Researcher: A helical surface rich in arginine and lysine poses a chemical problem: each of those side chains has a charged tip and a long hydrocarbon stem, and a binder must accommodate both. This site is on an ABM domain-containing protein from Microbulbifer.

Target sequence: MIYVLIEREIAPDMQSNYEQAARKLLNHAYRTVGFIEGQTYTAKENPLRRFTLSKWQSDLHWEHWYTSEERRGQMALLKPMLKEDERITILEAASE

Starting antibody Fv: VH: EVQLVESGGGLVQPGKSLKLSCEASGFTFSYQWMHWVRQAPGRGLESVAYINHDGSKIKYADAVKGRFTVSRDNAKNLLFLQMNILKSEDTAMYYCAREPYLVMYWGQGTMVTVSS VL: DIQMTQSPSSLPASLGDRVTINCQASQDTFGELNWYQQKPGKAPKLLIYYADNLEDGVPSRFSGSGSGRDSSFTISSLESEDIGSYYCQQLDQFSITFGPGTKLEIK

The predicted pose of the binder on its target:
């Protein structure tokens, strides 16, 4: 099992459009084999900073989704709404 | 070609059981969420149940909870609906539907009539 | 759960008319709303997905729009083959709800 943290910052005046597109993207991930769950967060200090934490059965399941035409198509809609490219961090349980 | 073929409908008495089947072809069945949707004569569409890829996520309408069981056999490309303790209000056309990414594509349905 | 309404419930119209059917949700749908056509005795058929995307093979006279709780479905010029019932549908990772339907009849 792995977790994937995605960080995004919304471009000015794009919040409503971003929220619609980002929700569609997460909903598509929910229907992907290997997806377990996900939650989206907003930074309290900057409502344009958004975080998605998702749980996947394996690295391979995440990589198949990440490189899929389905994700690529949804990201083409989302990407113009971002101030800069999204940041993705792959996480696993810590020994502590 | 993509096909969904429902079967197992018919006339049944109240309190009895019936098992519906849906045979899928022309797409990767194990990759798609599957649904049962019903329509009483002259009425609208009502979601009955859905099941994800491996059966780890299942949901039922309140009206059928505890009486109906959805299942799937990915090796045989089959979706099932076991309907127990049938009531007259369960009389409807039952549709199998596949759901790639939050849209639905439908079979032609099988009619279930629950009558004394 | 999300509640869905549709208006009108029945819509008589003439060939060539512009037809609009409205759908309203009890909560924001975030564009996760589809439109289906059901001809008499047939299964529902997808026409519009994600509020405003036309399904492949569906004639361009059909369109959808909407934001928030409100969505609409339009036929730009009604044809005789458009007889049937039309349903809006909300579908997301947590819920699925159909509108009550609109029966479209041609004079």
């Amino acid at each position: 099992m792995i977790y994937v943290l995605i960080e995004r910052e919304i471009a000015p005046d794009m919040q409503s459009n971003y929220e619609q597109a980002a929700r569609k993207l997460l909903n598509h991930a929910y229907r992907t084999v290997g997806f377990i769950e996900g939650q989206t967060y907003t930074a309290k200090e900057n409502p344009l900073r958004r975080f998605t934490l998702s749980k996947w059965q394996s690295d391979l399941h995440w990589e198949h989704w990440y490189t899929s035409e389905e994700r690529r198509g949804q990201m083409a809609l989302l990407k113009p709404m971002l101030k800069e490219d999204e940041r993705i961090t792959i996480l696993e349980a810590a020994s502590e | 070609e993509v096909q969904l073929v429902e079967s197992g409908g018919g006339l049944v008495q109240p309190g009895k059981s019936l098992k519906l089947s849906c045979e899928a072809s022309g797409f990767t069945f194990s990759y798609q969420w599957m649904h049962w949707v019903r329509q009483a004569p002259g009425r609208g569409l009502e979601s009955v149940a859905y099941i994800n890829h491996d059966g780890s996520k299942i949901k039922y309408a309140d009206a059928v909870k505890g009486r109906f069981t959805v299942s799937r056999d990915n090796a045989k490309n089959l979706l099932f609906l076991q309907m127990n303790i049938l009531k007259s209000e369960d009389t409807a056309m039952y549709y199998c539907a596949r759901e790639p990414y939050l849209v639905m594509y439908w079979g032609q349905g099988t009619m279930v009539t629950v009558s004394s | 759960d999300i509640q869905m309404t549709q208006s009108p419930s029945s819509l008589p119209a003439s060939l060539g008319d512009r037809v609009t059917i409205n759908c309203q949700a009890s909560q924001d749908t975030f564009g996760e709303l589809n439109w289906y056509q059901q001809k008499p005795g047939k299964a529902p058929k997808l026409l519009i997905y994600y509020a405003d995307n036309l399904e492949d093979g569906v004639p361009s006279r059909f369109s959808g729009s909407g934001s928030g709780r409100d969505s609409s479905f339009t036929i730009s010029s009604l044809e005789s083959e458009d007889i049937g019932s039309y349903y809006c549908q909300q579908l997301d990772q947590f819920s699925i709800t159909f509108g009550p339907g609109t029966k479209l009849e041609i004079k």

Modeller: The structures are computed, so every effect on binding is a prediction rather than a measurement. H: and L: mark the antibody's heavy and light chains, unprefixed residues are the target's, and numbering is sequential along each chain. Each candidate is built on and compared with the current lead, initially the starting design.

Researcher: What do L:G31Q and L:Q93Y do?

Modeller: They are predicted to be very harmful. L:Gly31 grazes Gln20 and Lys24, and L:Gln93 rests against Tyr30. Larger side chains might crowd the helix, but the candidate has no reliable pose to confirm that.

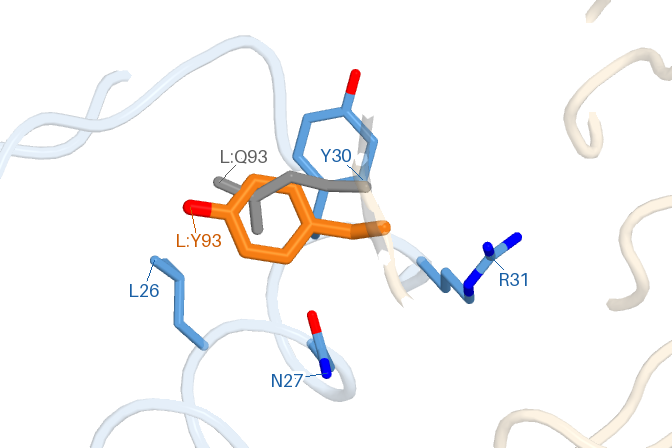
L:Q93Y near Leu26, Asn27, Tyr30 and Arg31, with the old side chain gray, the new orange and target residues blue. In every panel, a dashed line is a polar contact in that particular model; the description keeps to bonds found in a majority of the models.

Researcher: And L:T29S with L:Y50L?

Modeller: The predicted effect is negative. L:Thr29 makes no lasting contact, whereas L:Tyr50 lies against Lys24 and His28 and hydrogen-bonds to the latter. Leucine's side chain cannot make that bond, a plausible cost, though its placement is uncertain.

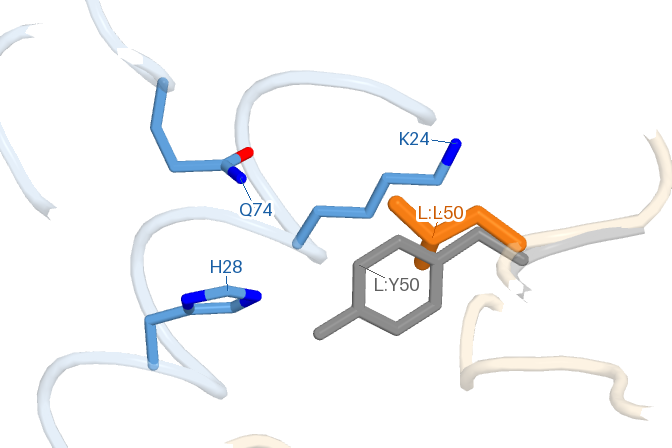
L:Y50L overlaid on the earlier pose, near Lys24 and His28.

Researcher: What about L:G31D and L:Q93D?

Modeller: The calculation strongly disfavors them and yields no dependable pose. Acids might seem suited to a basic site, but L:Gln93 faces aromatic Tyr30, probably a poor partner for a short, charged aspartate.

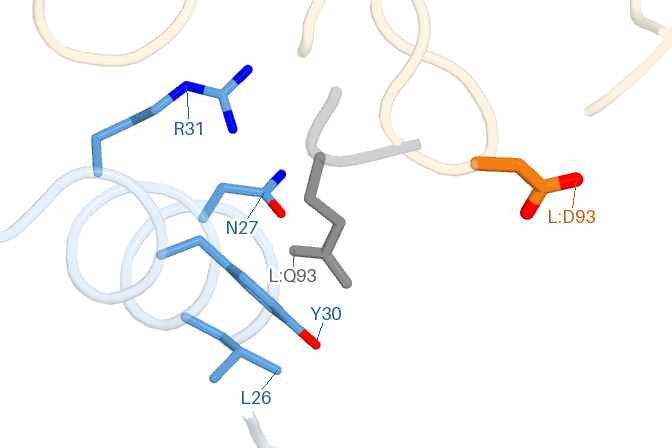
L:Q93D overlaid on the earlier pose, near Tyr30 and Arg31.

Researcher: How do H:E99R and L:Y50V fare?

Modeller: Their predicted effect is strongly negative. H:Glu99 forms a salt bridge with Arg31, which arginine would likely repel, and valine lacks the ring and hydroxyl that L:Tyr50 offers His28. The new contacts are unresolved, and either swap could be responsible.

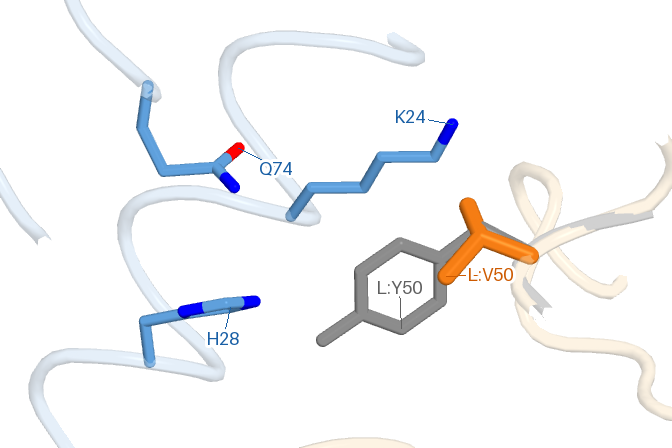
L:Y50V overlaid on the earlier pose, near Lys24 and His28.

Researcher: L:F30L together with L:L91F?

Modeller: That is predicted to be harmful. L:Phe30 leans on Arg23, while L:Leu91 only brushes Arg31. Aromatic rings suit arginine's flat, charged end, so losing one may matter, but the new geometry is uncertain.

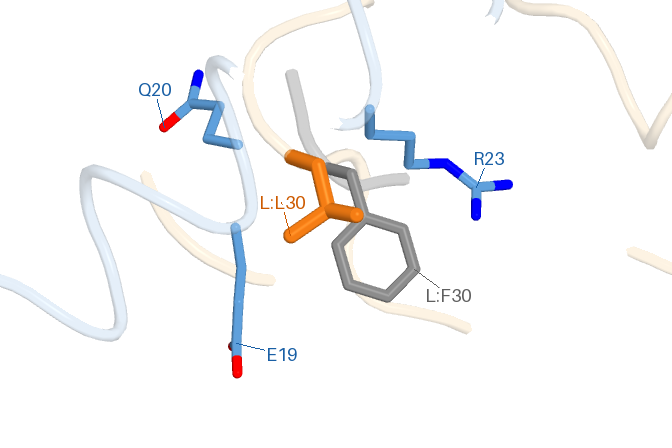
L:F30L overlaid on the earlier pose, near Glu19, Gln20 and Arg23.

Researcher: What happens with L:F30W and L:E32Y?

Modeller: The calculation disfavors them. Both original residues touch Arg23, and L:Glu32 also salt-bridges it and hydrogen-bonds to Asn27. Tyrosine removes that charge and tryptophan adds bulk, but without a trustworthy pose the cause stays open.

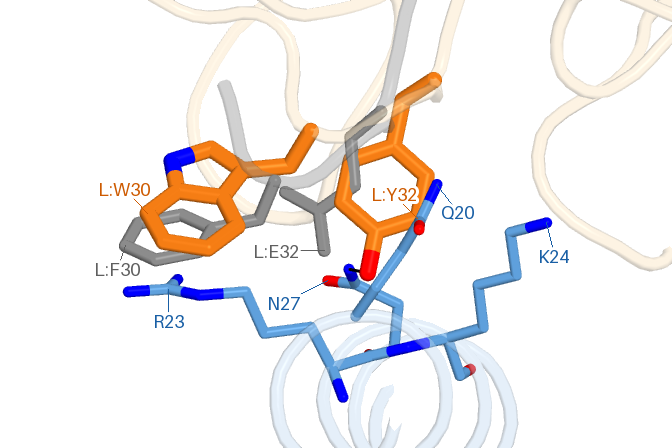
L:F30W and L:E32Y near Gln20, Arg23, Lys24 and Asn27.

Researcher: And L:F30Q with L:L91T?

Modeller: They are predicted to be very harmful. Polar side chains replace hydrophobic ones beside Arg23 and Arg31. Poorer packing is a reasonable guess, although the candidate cannot be placed reliably.

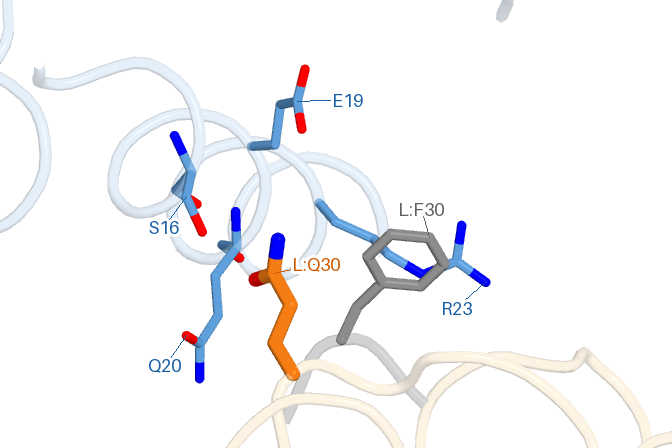
L:F30Q overlaid on the earlier pose, near Glu19, Gln20 and Arg23.

Researcher: What of H:E99D and L:F30N?

Modeller: They are strongly disfavored by the calculation, again with uncertain geometry. Aspartate keeps the charge but may fall short of Arg31, and asparagine removes the ring beside Arg23. Each replacement of L:Phe30 so far loses, though always alongside another swap.

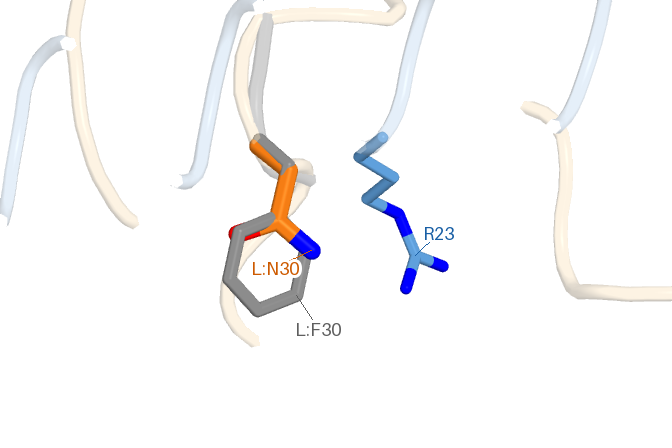
L:F30N overlaid on the earlier pose, near Arg23.

Researcher: How about H:Y31E and L:Q93L?

Modeller: They are predicted to be helpful, and this candidate becomes the current lead. H:Glu31 touches Val33 as the tyrosine does. L:Leu93 keeps the Tyr30 contact and adds a backbone hydrogen bond to Arg31, while L:Glu32 stops packing against Arg23. Leucine may suit the aromatic neighbor better than glutamine, but neither swap is tested alone.

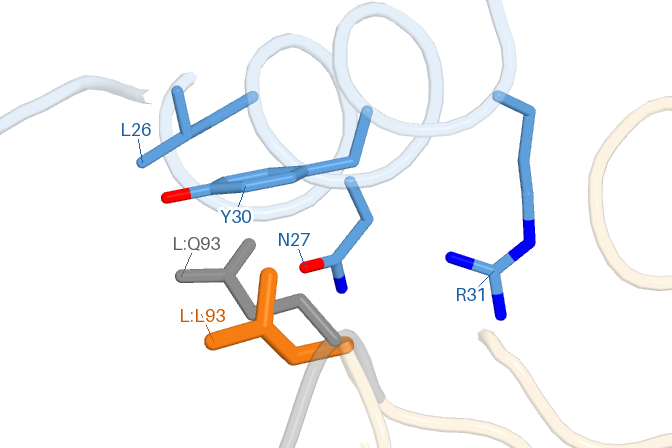
L:Q93L near Leu26, Asn27, Tyr30 and Arg31.

Researcher: What do L:D92L and L:L93I do?

Modeller: The predicted effect is negative. L:Asp92 has a salt bridge to Arg23 and a hydrogen bond to Asn27; leucine loses both and merely skims Asn27 and Arg31. L:Ile93 meets Leu26, Asn27 and Tyr30, with a backbone bond to Asn27 instead of Arg31, and H:His53 loses its packing against Arg31. The missing aspartate bonds are a likely cost.

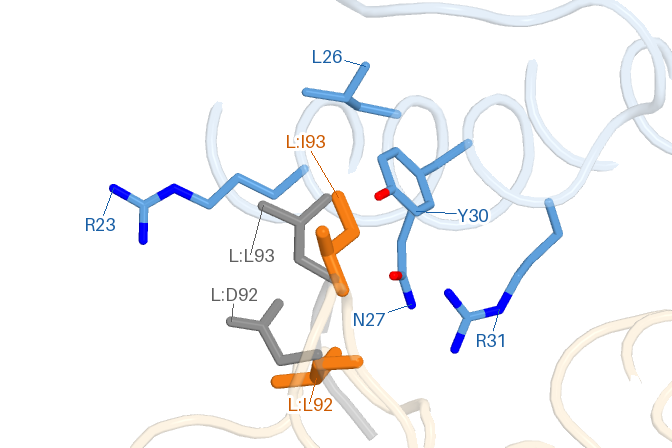
L:D92L and L:L93I near Arg23, Leu26, Asn27, Tyr30 and Arg31.

Researcher: And H:W33F with L:F94L?

Modeller: They are predicted to be harmless but no improvement, so neither is kept. The smaller residues still meet Arg31 and Tyr30, respectively. H:Lys57 gains a hydrogen bond to the Ile36 backbone, and L:Leu93 reaches Arg23 and Leu26. However, H:Tyr101 loses packing against His28 and Arg31, and L:Tyr50 against His28, so gains and losses may cancel.

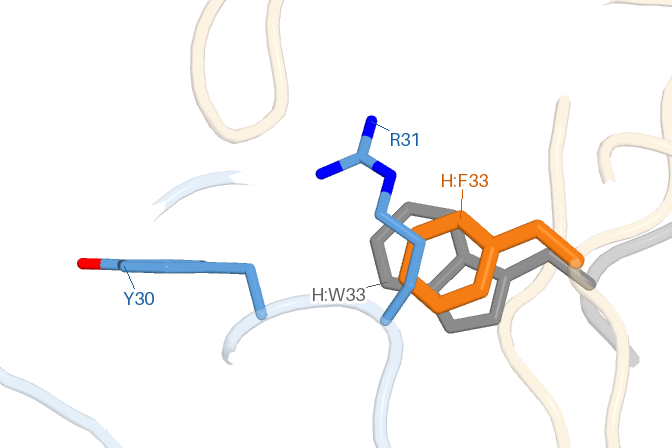
H:W33F near Tyr30 and Arg31.

Researcher: What about H:P100Y with L:F94L?

Modeller: The calculation favors this pair, and both swaps enter the current lead. Neither proline nor tyrosine at H:100 steadily touches the target, and L:Leu94 keeps the Tyr30 contact. Elsewhere, H:Lys57 bonds to the Ile36 backbone, L:Phe30 reaches Glu19 and L:Leu93 reaches Arg23, while H:Tyr101 loses packing against Arg31 and L:Tyr50 against His28. The swapped residues' own contacts don't explain the gain; replacing proline may let the loop settle differently.

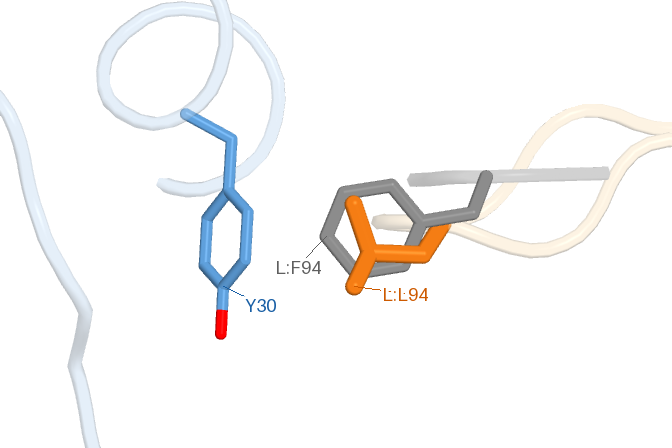
L:F94L near Tyr30.

Researcher: How do H:Y101L and L:E32L fare?

Modeller: The predicted effect is positive, and both are carried forward. H:Leu101 retains the tyrosine's contact with His28. L:Glu32 by now only grazes Lys24 and Asn27, whereas leucine nestles against Arg23 and Lys24, and L:Asp92 adds packing against Arg23. Covering those hydrocarbon stems may be worth more than an acid that no longer forms a salt bridge.

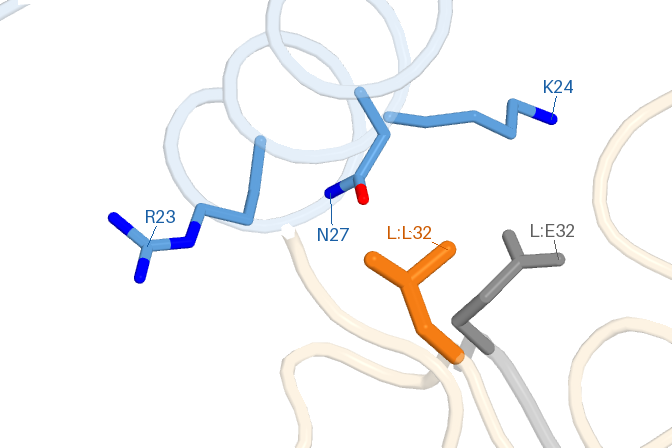
L:E32L near Arg23, Lys24 and Asn27.

Researcher: H:W33F together with L:L93Y?

Modeller: That is predicted to be harmful. H:Phe33 still meets Arg31, and L:Tyr93 keeps leucine's packing partners and backbone bonds. Only the packing of L:Asp92 against Arg23 disappears, so the contacts explain little. Since H:W33F is tolerated in an earlier pairing, tyrosine's bulk is a tentative suspect.

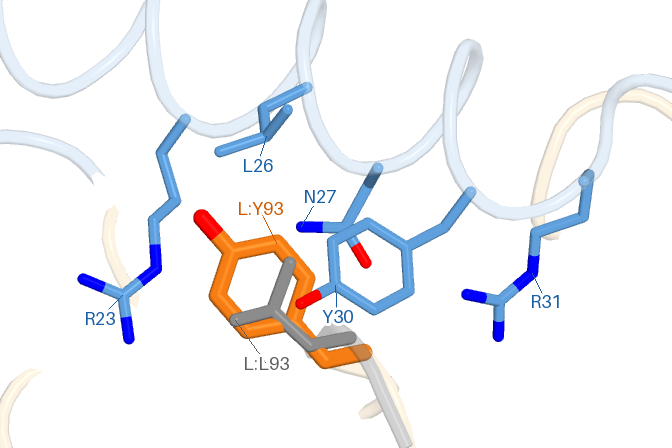
L:L93Y near Arg23, Leu26, Asn27, Tyr30 and Arg31.

Researcher: And H:L102F with L:L93Q?

Modeller: The calculation strongly disfavors them. H:Phe102 touches Asn27, His28 and Arg31 as leucine does, but neighboring H:Leu101 loses His28. L:Gln93 keeps the backbone bonds and Tyr30 while giving up packing against Arg23, Leu26 and Asn27. Reduced hydrophobic coverage and a disturbed heavy-chain loop could both contribute.

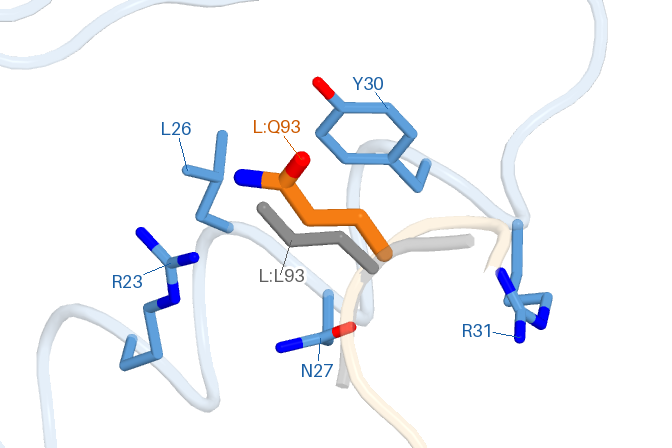
L:L93Q near Arg23, Leu26, Asn27, Tyr30 and Arg31.

Researcher: Which design is best overall?

Modeller: The one carrying H:Y31E, H:P100Y, H:Y101L, L:E32L, L:Q93L and L:F94L, which the calculation strongly favors over the start and models with a confident interface.

Its sequence: VH: EVQLVESGGGLVQPGKSLKLSCEASGFTFSEQWMHWVRQAPGRGLESVAYINHDGSKIKYADAVKGRFTVSRDNAKNLLFLQMNILKSEDTAMYYCAREYLLVMYWGQGTMVTVSS VL: DIQMTQSPSSLPASLGDRVTINCQASQDTFGLLNWYQQKPGKAPKLLIYYADNLEDGVPSRFSGSGSGRDSSFTISSLESEDIGSYYCQQLDLLSITFGPGTKLEIK

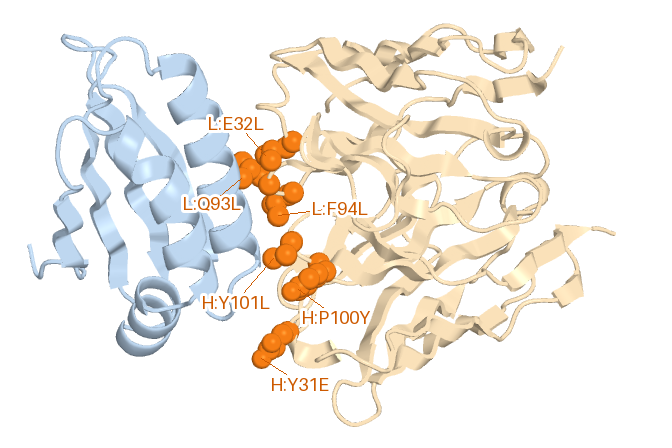
The final complex, with the target pale blue, the binder pale orange and side chains that differ from the start as orange spheres.

Researcher: So what does this target want from a binder?

Modeller: The predictions favor giving each of two arginines an acid and hydrophobic neighbors. Arg31 pairs with H:Glu99, flanked by H:Trp33 and H:Leu102. Arg23 pairs with L:Asp92, surrounded by aromatic L:Phe30 and the leucines at L:32 and L:93. Leucine also suits the rest of the helix, with L:Leu93 covering Leu26, Asn27 and Tyr30, L:Leu94 on Tyr30 and H:Leu101 on His28. L:Tyr50 covers Lys24, while H:His53 meets Val33 and H:Lys57 hydrogen-bonds to the backbone of Phe35 and Ile36.

Because the swaps come in pairs, individual preferences remain inferences. Within that limit, the predictions argue against removing the acid at L:92, shortening or reversing the one at H:99, replacing L:Phe30 or L:Tyr50, enlarging L:Gly31 or H:Leu102, and putting a polar or bulky aromatic side chain at L:93.